# Mutating a minibinder against a HEAT repeat protein

The target is a HEAT repeat domain-containing protein from Bacteroidota.

Target sequence: MSESKKNNRINNIIVALSSTEEKKIFTALKQLRKHGKKEAIIPLIDLLSSTQNEEIKDEIASLLFDLKDQSVVEELIKAIDNDKYNNEKATLISIFWQSSLDSSEHITTIVKQAIKGDYLVGIEVLSVIDNYDTTFQETEIEDLKFDLDEAIQTEETEKRDLLISIRSAMDALNLEF

Starting binder sequence: FVRKQRNLLERVRKLAEKAEDSLEEYEETGSIEALEKAEEYIELIEGVLETMKKMIKKEKRSQ

Modelled complex:
């Protein structure tokens, strides 16, 4: 299939996600399981954030948790780093421990979300970091430890103990010197 | 696996203590803000429990 025909198909599916008819939305979601590409990630997250239909939310989450193509990680990280999706950040971050996708190259973005986010964002970040088994640059990890130590000093809520746990998880990471 | 679940349960225990403290403040003062704080802690507990359930579901599938 030519690149132009693939682009037309995915674009048509994406347009259907904006339909006012729920049947058309479910059909588009079913087609995304077969034909989904990274171009659908932001539209899916937009629908997740805007829909009031729990069945649609469940199907979007199921699609996101089943992602296997590592090329989508950059789109997911962009969404996580975008304050527009603040209410979805815990769910988006959880993709990285629920799916086979590897976010370890973006550990800085992930840890910063725990620092600035709410308690449940921090819970999901801890779960993601606990699963990392790759090697990290020492300077990057030491910079993040410094940021966490500053956040811990100023945090007065129950989040402080959570940040301490994340800080401890950084000590368990494999480092490259 | 089990260590992660235990850690999350401990967080639930700590949040429950905070909710109890907030309810005691409400009983002593009548402060609606204290009641709202207790509600916030309860909502956090619900979120932690949901994450625990998702982890258990994933672990059962790997069996």
């Amino acid at each position: 299939m030519s690149e132009s025909k693939k682009n037309n198909r995915i674009n048509n599916i994406i347009v259907a996600l904006s339909s006012t008819e729920e049947k058309k939305i479910f059909t588009a979601l079913k087609q995304l399981r077969k034909h989904g590409k990274k171009e659908a990630i932001i539209p899916l997250i937009d629908l997740l954030s805007s829909t009031q239909n729990e069945e649609i939310k469940d199907e979007i989450a199921s699609l996101l948790f089943d992602l296997k193509d590592q090329s989508v990680v950059e789109e997911l990280i962009k969404a996580i780093d975008n304050d527009k999706y603040n209410n979805e950040k815990a769910t988006l971050i959880s993709i990285f421990w629920q799916s086979s996708l590897d976010s370890s190259e973006h550990i800085t973005t992930i840890v910063k979300q725990a620092i600035k986010g709410d308690y449940l964002v921090g819970i999901e970040v801890l779960s993601v970091i606990d699963n990392y088994d790759t090697t990290f640059q020492e300077t990057e990890i030491e910079d993040l430890k410094f940021d966490l130590d500053e956040a811990i000093q100023t945090e007065e809520t129950e989040k402080r103990d959570l940040l301490i746990s994340i800080r401890s998880a950084m000590d368990a990471l494999n480092l490259e010197f | 696996f089990v260590r992660k679940q235990r850690n999350l349960l401990e967080r639930v225990r700590k949040l429950a203590e905070k909710a109890e403290d907030s309810l005691e403040e409400y009983e002593e003062t009548g402060s609606i803000e204290a009641l709202e704080k207790a509600e916030e802690y309860i909502e956090l507990i619900e979120g932690v429990l949901e994450t625990m359930k998702k982890m258990i579901k994933k672990e059962k599938r790997s069996q």

Every structure and outcome here comes from computation, not from measurement.

## 1. K4R and K58Q

Is binding to the target lower or higher after K4R and K58Q?

Prediction: Lower. In the starting design, Lys4 on the binder's first helix hydrogen-bonds to target Asn131. Lys58, on the second helix, rests against target Trp97 and hydrogen-bonds to its backbone. The mutant cannot be placed reliably on the target, and neither mutation can be blamed individually. The starting design remains the current lead.

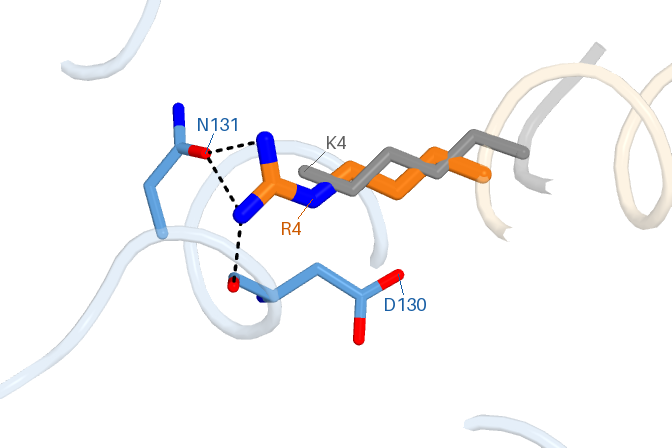
K4R beside target Asp130 and Asn131, with the old side chain in gray, the new one in orange and target residues in blue. Here and below, any dashes link polar atoms that lie close in one sampled model; the description keeps to bonds found in a majority of the models.

## 2. K4T and L8A

Do K4T and L8A together improve or worsen binding?

Prediction: Neither; the pair looks neutral. Binder Thr4 gives up the hydrogen bond to target Asn131 and only grazes Leu120. Where binder Leu8 lay against target Ile123, the smaller Ala8 meets Leu120. The binder sits differently, so the tie need not mean the old contacts are dispensable in the original arrangement. Neither mutation is kept.

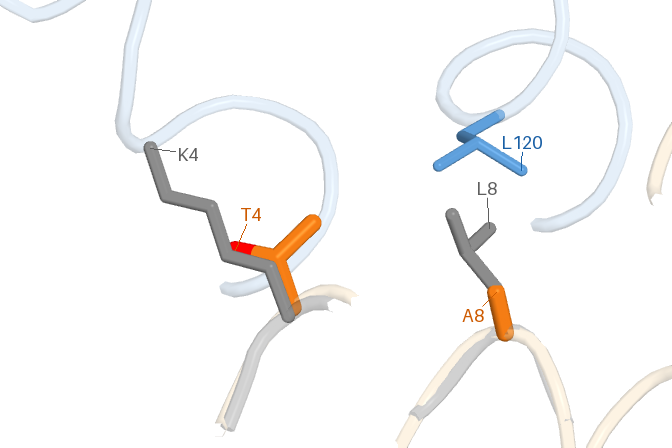
K4T and L8A near target Leu120, with the old binder laid onto the new pose.

## 3. L15Y

In what direction, if any, does L15Y move binding?

Prediction: Downward. Leu15, on the binder's first helix, nestles against target Tyr119 and Glu158. With tyrosine there, no dependable binding mode emerges. The larger, more rigid ring may not fit the space, and leucine stays.

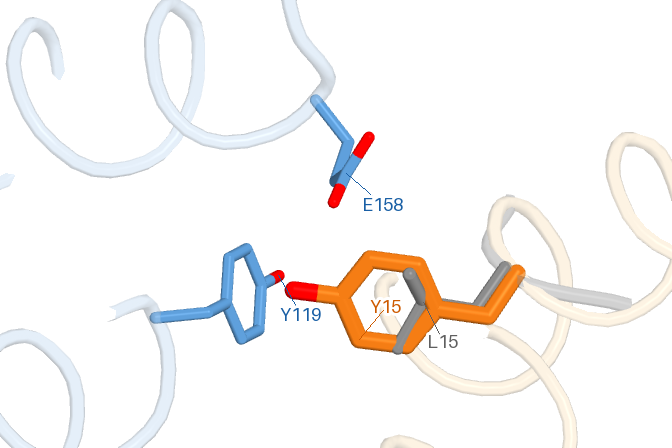
L15Y near target Tyr119 and Glu158, with the mutant laid onto the earlier pose.

## 4. K58S

Does K58S make this a better binder?

Prediction: No, a worse one. The binder's placement becomes uncertain, perhaps because serine is too short to lie along target Trp97 or reach its backbone as Lys58 does. This suggests that losing the lysine could also have hurt the first mutant. Lys58 is retained.

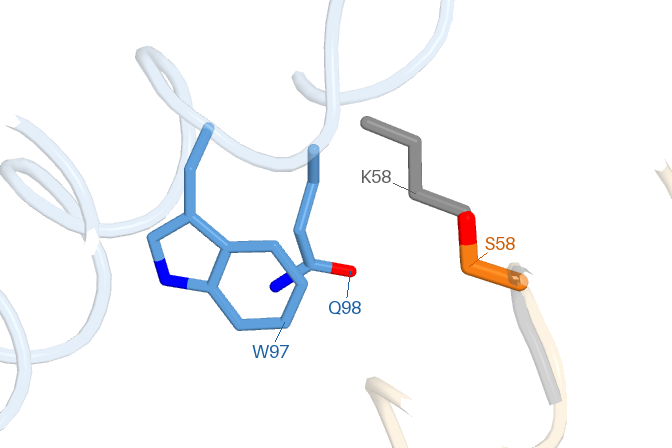
K58S near target Trp97 and Gln98, superimposed on the earlier pose.

## 5. L15V

Does the L15V mutant retain, exceed or fall short of the current lead's binding?

Prediction: It falls short. Valine is hydrophobic like leucine, but it is shorter and less comfortable in a helix, and it gives no convincing complex. With tyrosine also losing here, the space by target Tyr119 and Glu158 seems to favor leucine's size and shape. The current lead is unchanged.

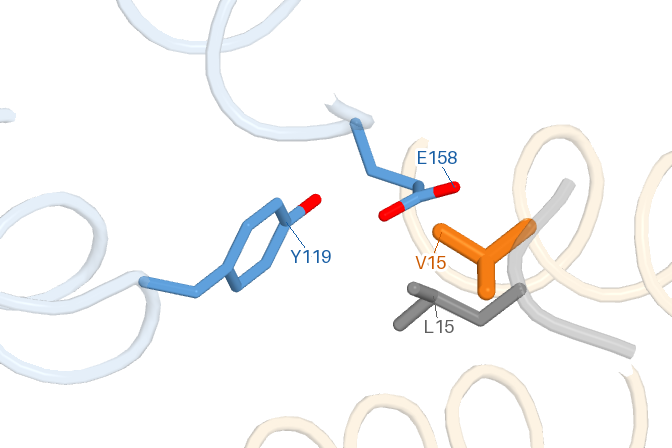
L15V beside target Tyr119 and Glu158.

## 6. R11T

Is binding lower or higher after R11T?

Prediction: Lower. Arg11 extends from the binder's first helix to lean on target Leu162 and hydrogen-bond to Ser165. A short, branched threonine probably cannot cover the same surface, though the mutant's pose is too uncertain to confirm that. The mutation is dropped.

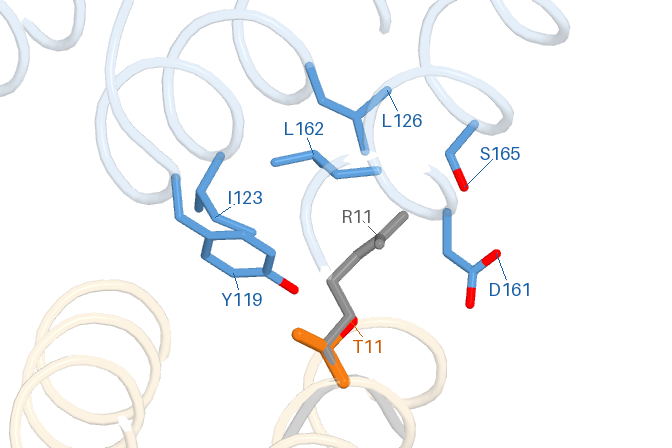
R11T laid onto the earlier pose, among target residues including Ile123, Leu162 and Ser165.

## 7. K18Y

Does K18Y improve or worsen binding to the target?

Prediction: It improves it. Lys18, on the binder's first helix, only brushes target Glu158, whereas Tyr18 packs against it. A flat ring plausibly offers the glutamate's carbon stem a broader surface than a flexible lysine does. The gain comes even though binder Lys58 loses its hydrogen bond to the backbone of target Trp97. The K18Y mutant becomes the current lead.

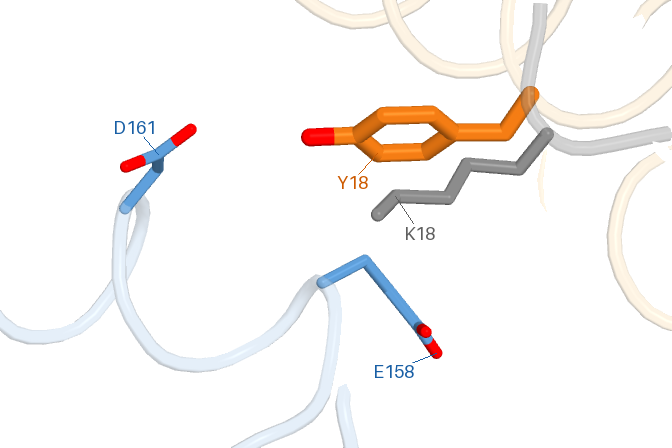
K18Y beside target Glu158 and Asp161.

## 8. R11W

Which way, if at all, does R11W move binding?

Prediction: Sharply downward. Tryptophan replaces the binder arginine that reaches target Leu162 and Ser165, and the binder no longer settles into a clear position. Threonine may have been too small for this site, but a wide, rigid ring system appears to be no remedy. The current lead stands.

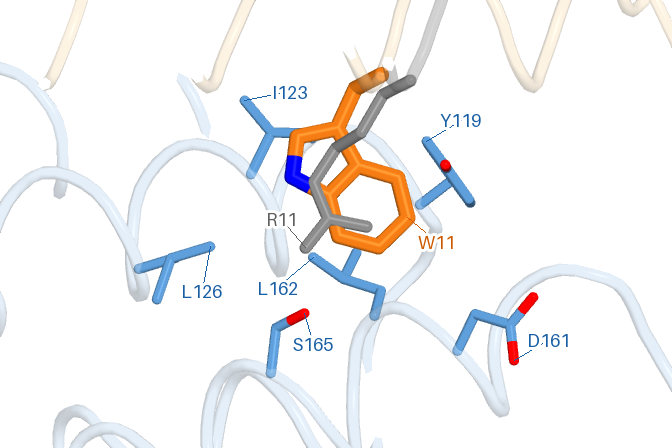
R11W among target residues including Leu126, Leu162 and Ser165.

## 9. R11T and M55W

Do R11T and M55W together make a better binder?

Prediction: No, a worse one. Binder Thr11 touches target Tyr119 and Ile123, giving up arginine's contacts with Leu162 and Ser165. On the second helix, Trp55 keeps methionine's contact with target Trp97, extends to Asn131 and Ser127, and hydrogen-bonds to that serine. Target Asp161 also gains packing from binder Lys14 and a hydrogen bond from Tyr18.

Added contacts, then, do not guarantee stronger predicted binding. R11T lost on its own earlier and may be the liability, but the effect of M55W is not isolated. Neither is carried forward.

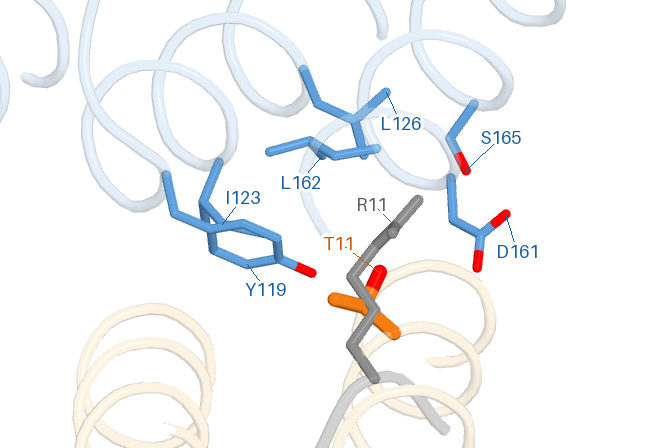
R11T among target residues including Tyr119, Ile123, Leu162 and Ser165.

## 10. M55L

Does M55L retain, exceed or fall short of the current lead's binding?

Prediction: It falls far short. Binder Met55 lies against target Trp97, and this seemingly mild swap leaves no trustworthy pose. Methionine's unbranched, sulfur-containing chain often suits aromatic rings, and leucine may lack the reach or shape to replace it. Met55 stays.

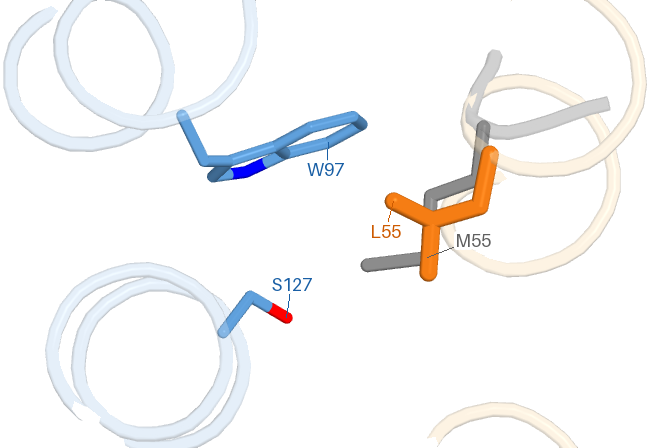
M55L beside target Trp97 and Ser127.

## 11. L8P and K58R

Is binding lower or higher after L8P and K58R?

Prediction: Much lower. In the current lead, Leu8 contacts target Ile123, while Lys58 lies along target Trp97 and Gln98. The mutant has no well-defined place on the target. Proline is a natural suspect because it interrupts a helix's backbone hydrogen bonds, but K58R could contribute too. Both are discarded.

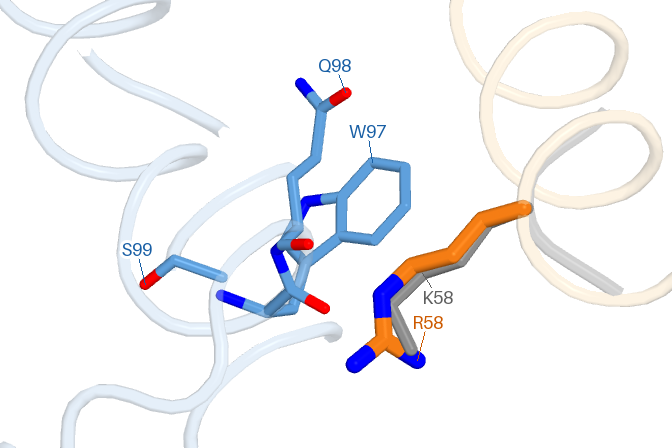
K58R near target Trp97, Gln98 and Ser99, overlaid on the earlier pose.

## 12. T51K and K58R

Does combining T51K with K58R improve or worsen binding?

Prediction: It worsens it. Thr51, on the binder's second helix, touches target Ile123 and hydrogen-bonds to Glu124. Lys51 instead forms a salt bridge with Glu124 and packs against it and Trp97. Binder Arg58 leaves target Trp97 and Gln98 for Phe65 and a salt bridge with Asp66.

Meanwhile, binder Leu8 and Val48 lose target Ile123, and Leu15 loses target Glu158. The new charge pairs apparently fail to repay the lost packing, and the current lead holds.

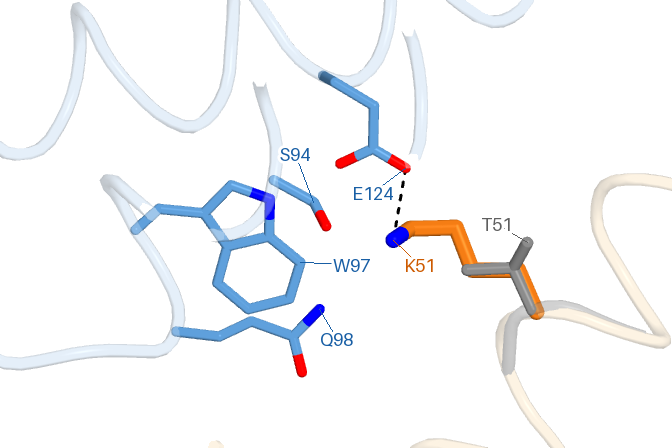
T51K near target Ser94, Trp97, Gln98 and Glu124, with the old binder laid onto the new pose.

## 13. K54F

In what direction, if any, does K54F shift binding?

Prediction: Steeply downward. Lys54, on the binder's second helix, rests on target Trp97. Phenylalanine might look like a good partner for that ring, yet no reliable complex results. Lysine's flexibility or positive charge may suit the tryptophan better, and it is kept.

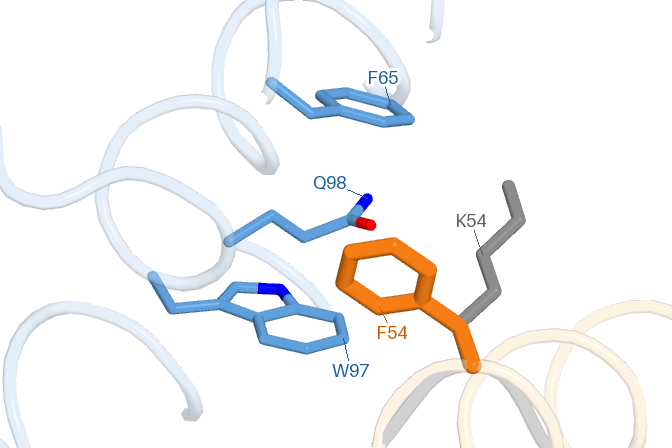
K54F near target Phe65, Trp97 and Gln98, placed on the earlier pose.

## 14. K4R and Y41L

Do K4R and Y41L make this a better binder?

Prediction: Yes, a far better one. Binder Arg4 preserves the hydrogen bond to target Asn131 and adds packing against Asp130, an acidic neighbor suited to its broad, positive tip. On the second helix, Leu41 contacts target Glu158 as tyrosine did. Elsewhere, binder Arg3 gains a hydrogen bond to the backbone of target Asp130, binder Asn7 also bonds to that aspartate, and binder Tyr18 bonds to target Asp161.

Arginine may secure one end of the interface while the smaller leucine lets the other settle. Neither can take sole credit, and K4R was earlier part of a losing pair. Both join K18Y in the current lead.

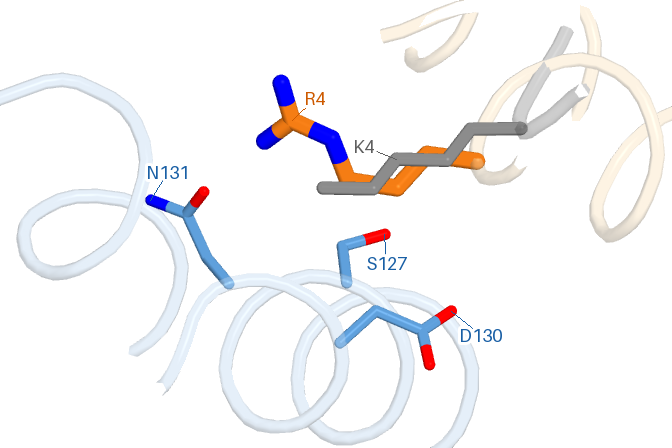
K4R beside target Ser127, Asp130 and Asn131.

## 15. L44N

Does the L44N mutant match, exceed or fall short of the current lead's binding?

Prediction: It falls short. Leu44, on the binder's second helix, fits against target Tyr119, Leu120 and Glu158. Asn44 still touches Tyr119 and hydrogen-bonds to Glu158, but loses Leu120. Farther away, target Asp130 gains a backbone hydrogen bond from binder Arg4 while losing its bonds to Arg3 and Asn7. A polar amide seems a poor trade for hydrophobic coverage here, so Leu44 remains.

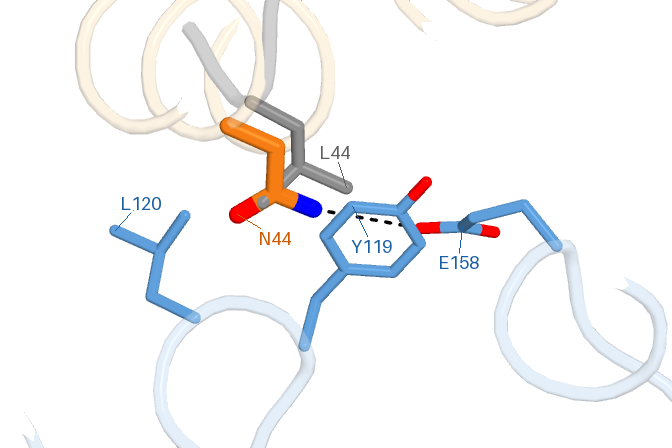
L44N beside target Tyr119, Leu120 and Glu158.

## 16. R3K and E40S

Is binding lower or higher with R3K and E40S?

Prediction: Much lower. Arg3, near the binder's N terminus, holds target Asp130 through a salt bridge and a backbone hydrogen bond. Binder Glu40, on the second helix, sits near the similarly charged target Glu158. Neither replacement keeps a consistent contact. Removing the repulsion ought to help, which points toward the lost arginine, although serine could also weaken the helix. Neither mutation is kept.

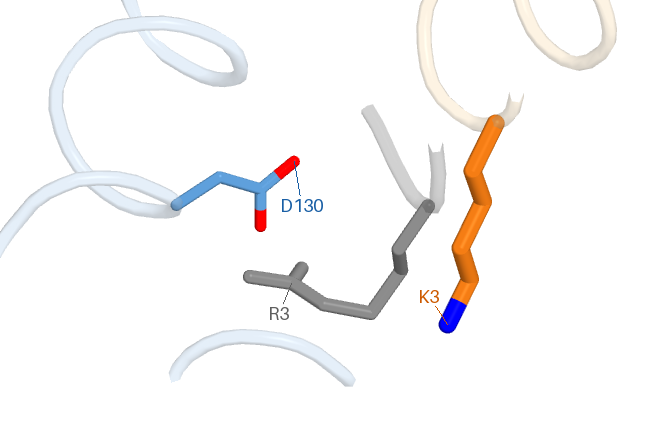
R3K beside target Asp130.

## 17. T51S and K54E

Do T51S and K54E improve or worsen binding?

Prediction: They worsen it greatly. Serine removes a methyl group from binder Thr51, which contacts target Ile123 and Glu124, while K54E reverses the charge beside target Trp97. Either could be costly, and without a credible pose the contacts cannot say which. The current lead is unchanged.

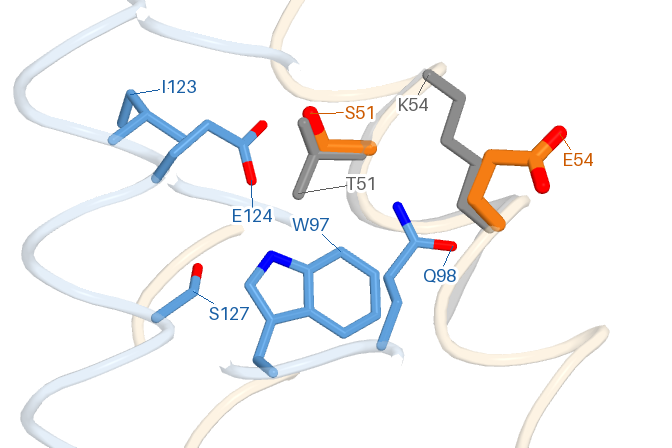
T51S and K54E laid onto the earlier pose, near target residues including Trp97, Ile123 and Glu124.

## 18. R11L

In what direction, if any, does R11L move binding?

Prediction: Upward. In the current lead, Arg11 touches target Ile123 and Leu162 and hydrogen-bonds to Ser165. Leu11 gives up that bond and packs against target Asp161 and Leu162. Binder Arg4 gains packing on target Asn131, while Arg3 and Asn7 lose their hydrogen bonds to target Asp130.

Leucine may offer a helix-friendly middle ground between short threonine and bulky tryptophan, though those were tried in earlier leads. R11L is carried forward.

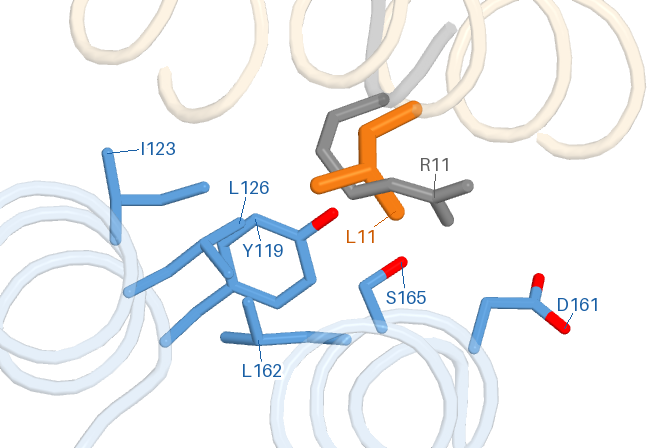
R11L among target residues including Ile123, Asp161, Leu162 and Ser165.

## The best design and what the target favors

The best design of the series carries K4R, R11L, K18Y and Y41L. It is predicted to bind far better than the start, and its interface is modelled with confidence.

Final binder sequence: FVRRQRNLLELVRKLAEYAEDSLEEYEETGSIEALEKAEELIELIEGVLETMKKMIKKEKRSQ

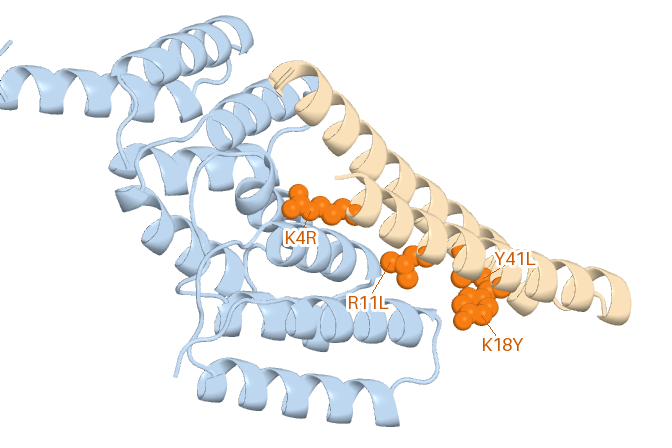
The whole final complex, with the target in pale blue, the binder in pale orange and side chains that differ from the start as orange spheres.

The predictions favor a center of moderately sized hydrophobic side chains. Binder Leu8 and Val48 cover target Ile123, Leu15 and Leu44 meet target Tyr119 and Glu158, and Leu11 lies against target Asp161 and Leu162. Alongside them, binder Thr51 combines packing on target Ile123 with a hydrogen bond to Glu124.

At one end, target Glu158 and Asp161 favor a ring that can both pack and hydrogen-bond, supplied by binder Tyr18. Binder Leu41 and a salt bridge from Lys37 also engage that glutamate. At the other end, the favored designs have arginines at binder positions 3 and 4 near target Asp130 and Asn131, and the long, flexible Lys54, Met55 and Lys58 around target Trp97.

The predictions argue against bulky rings or short, branched residues at binder positions 11 and 15, asparagine at 44, phenylalanine at 54, leucine at 55 and serine at 58. Paired mutations also caution against proline in the first helix and a negative charge at 54. Overall, they favor preserving well-fitted packing over adding a hydrogen bond or salt bridge at its expense.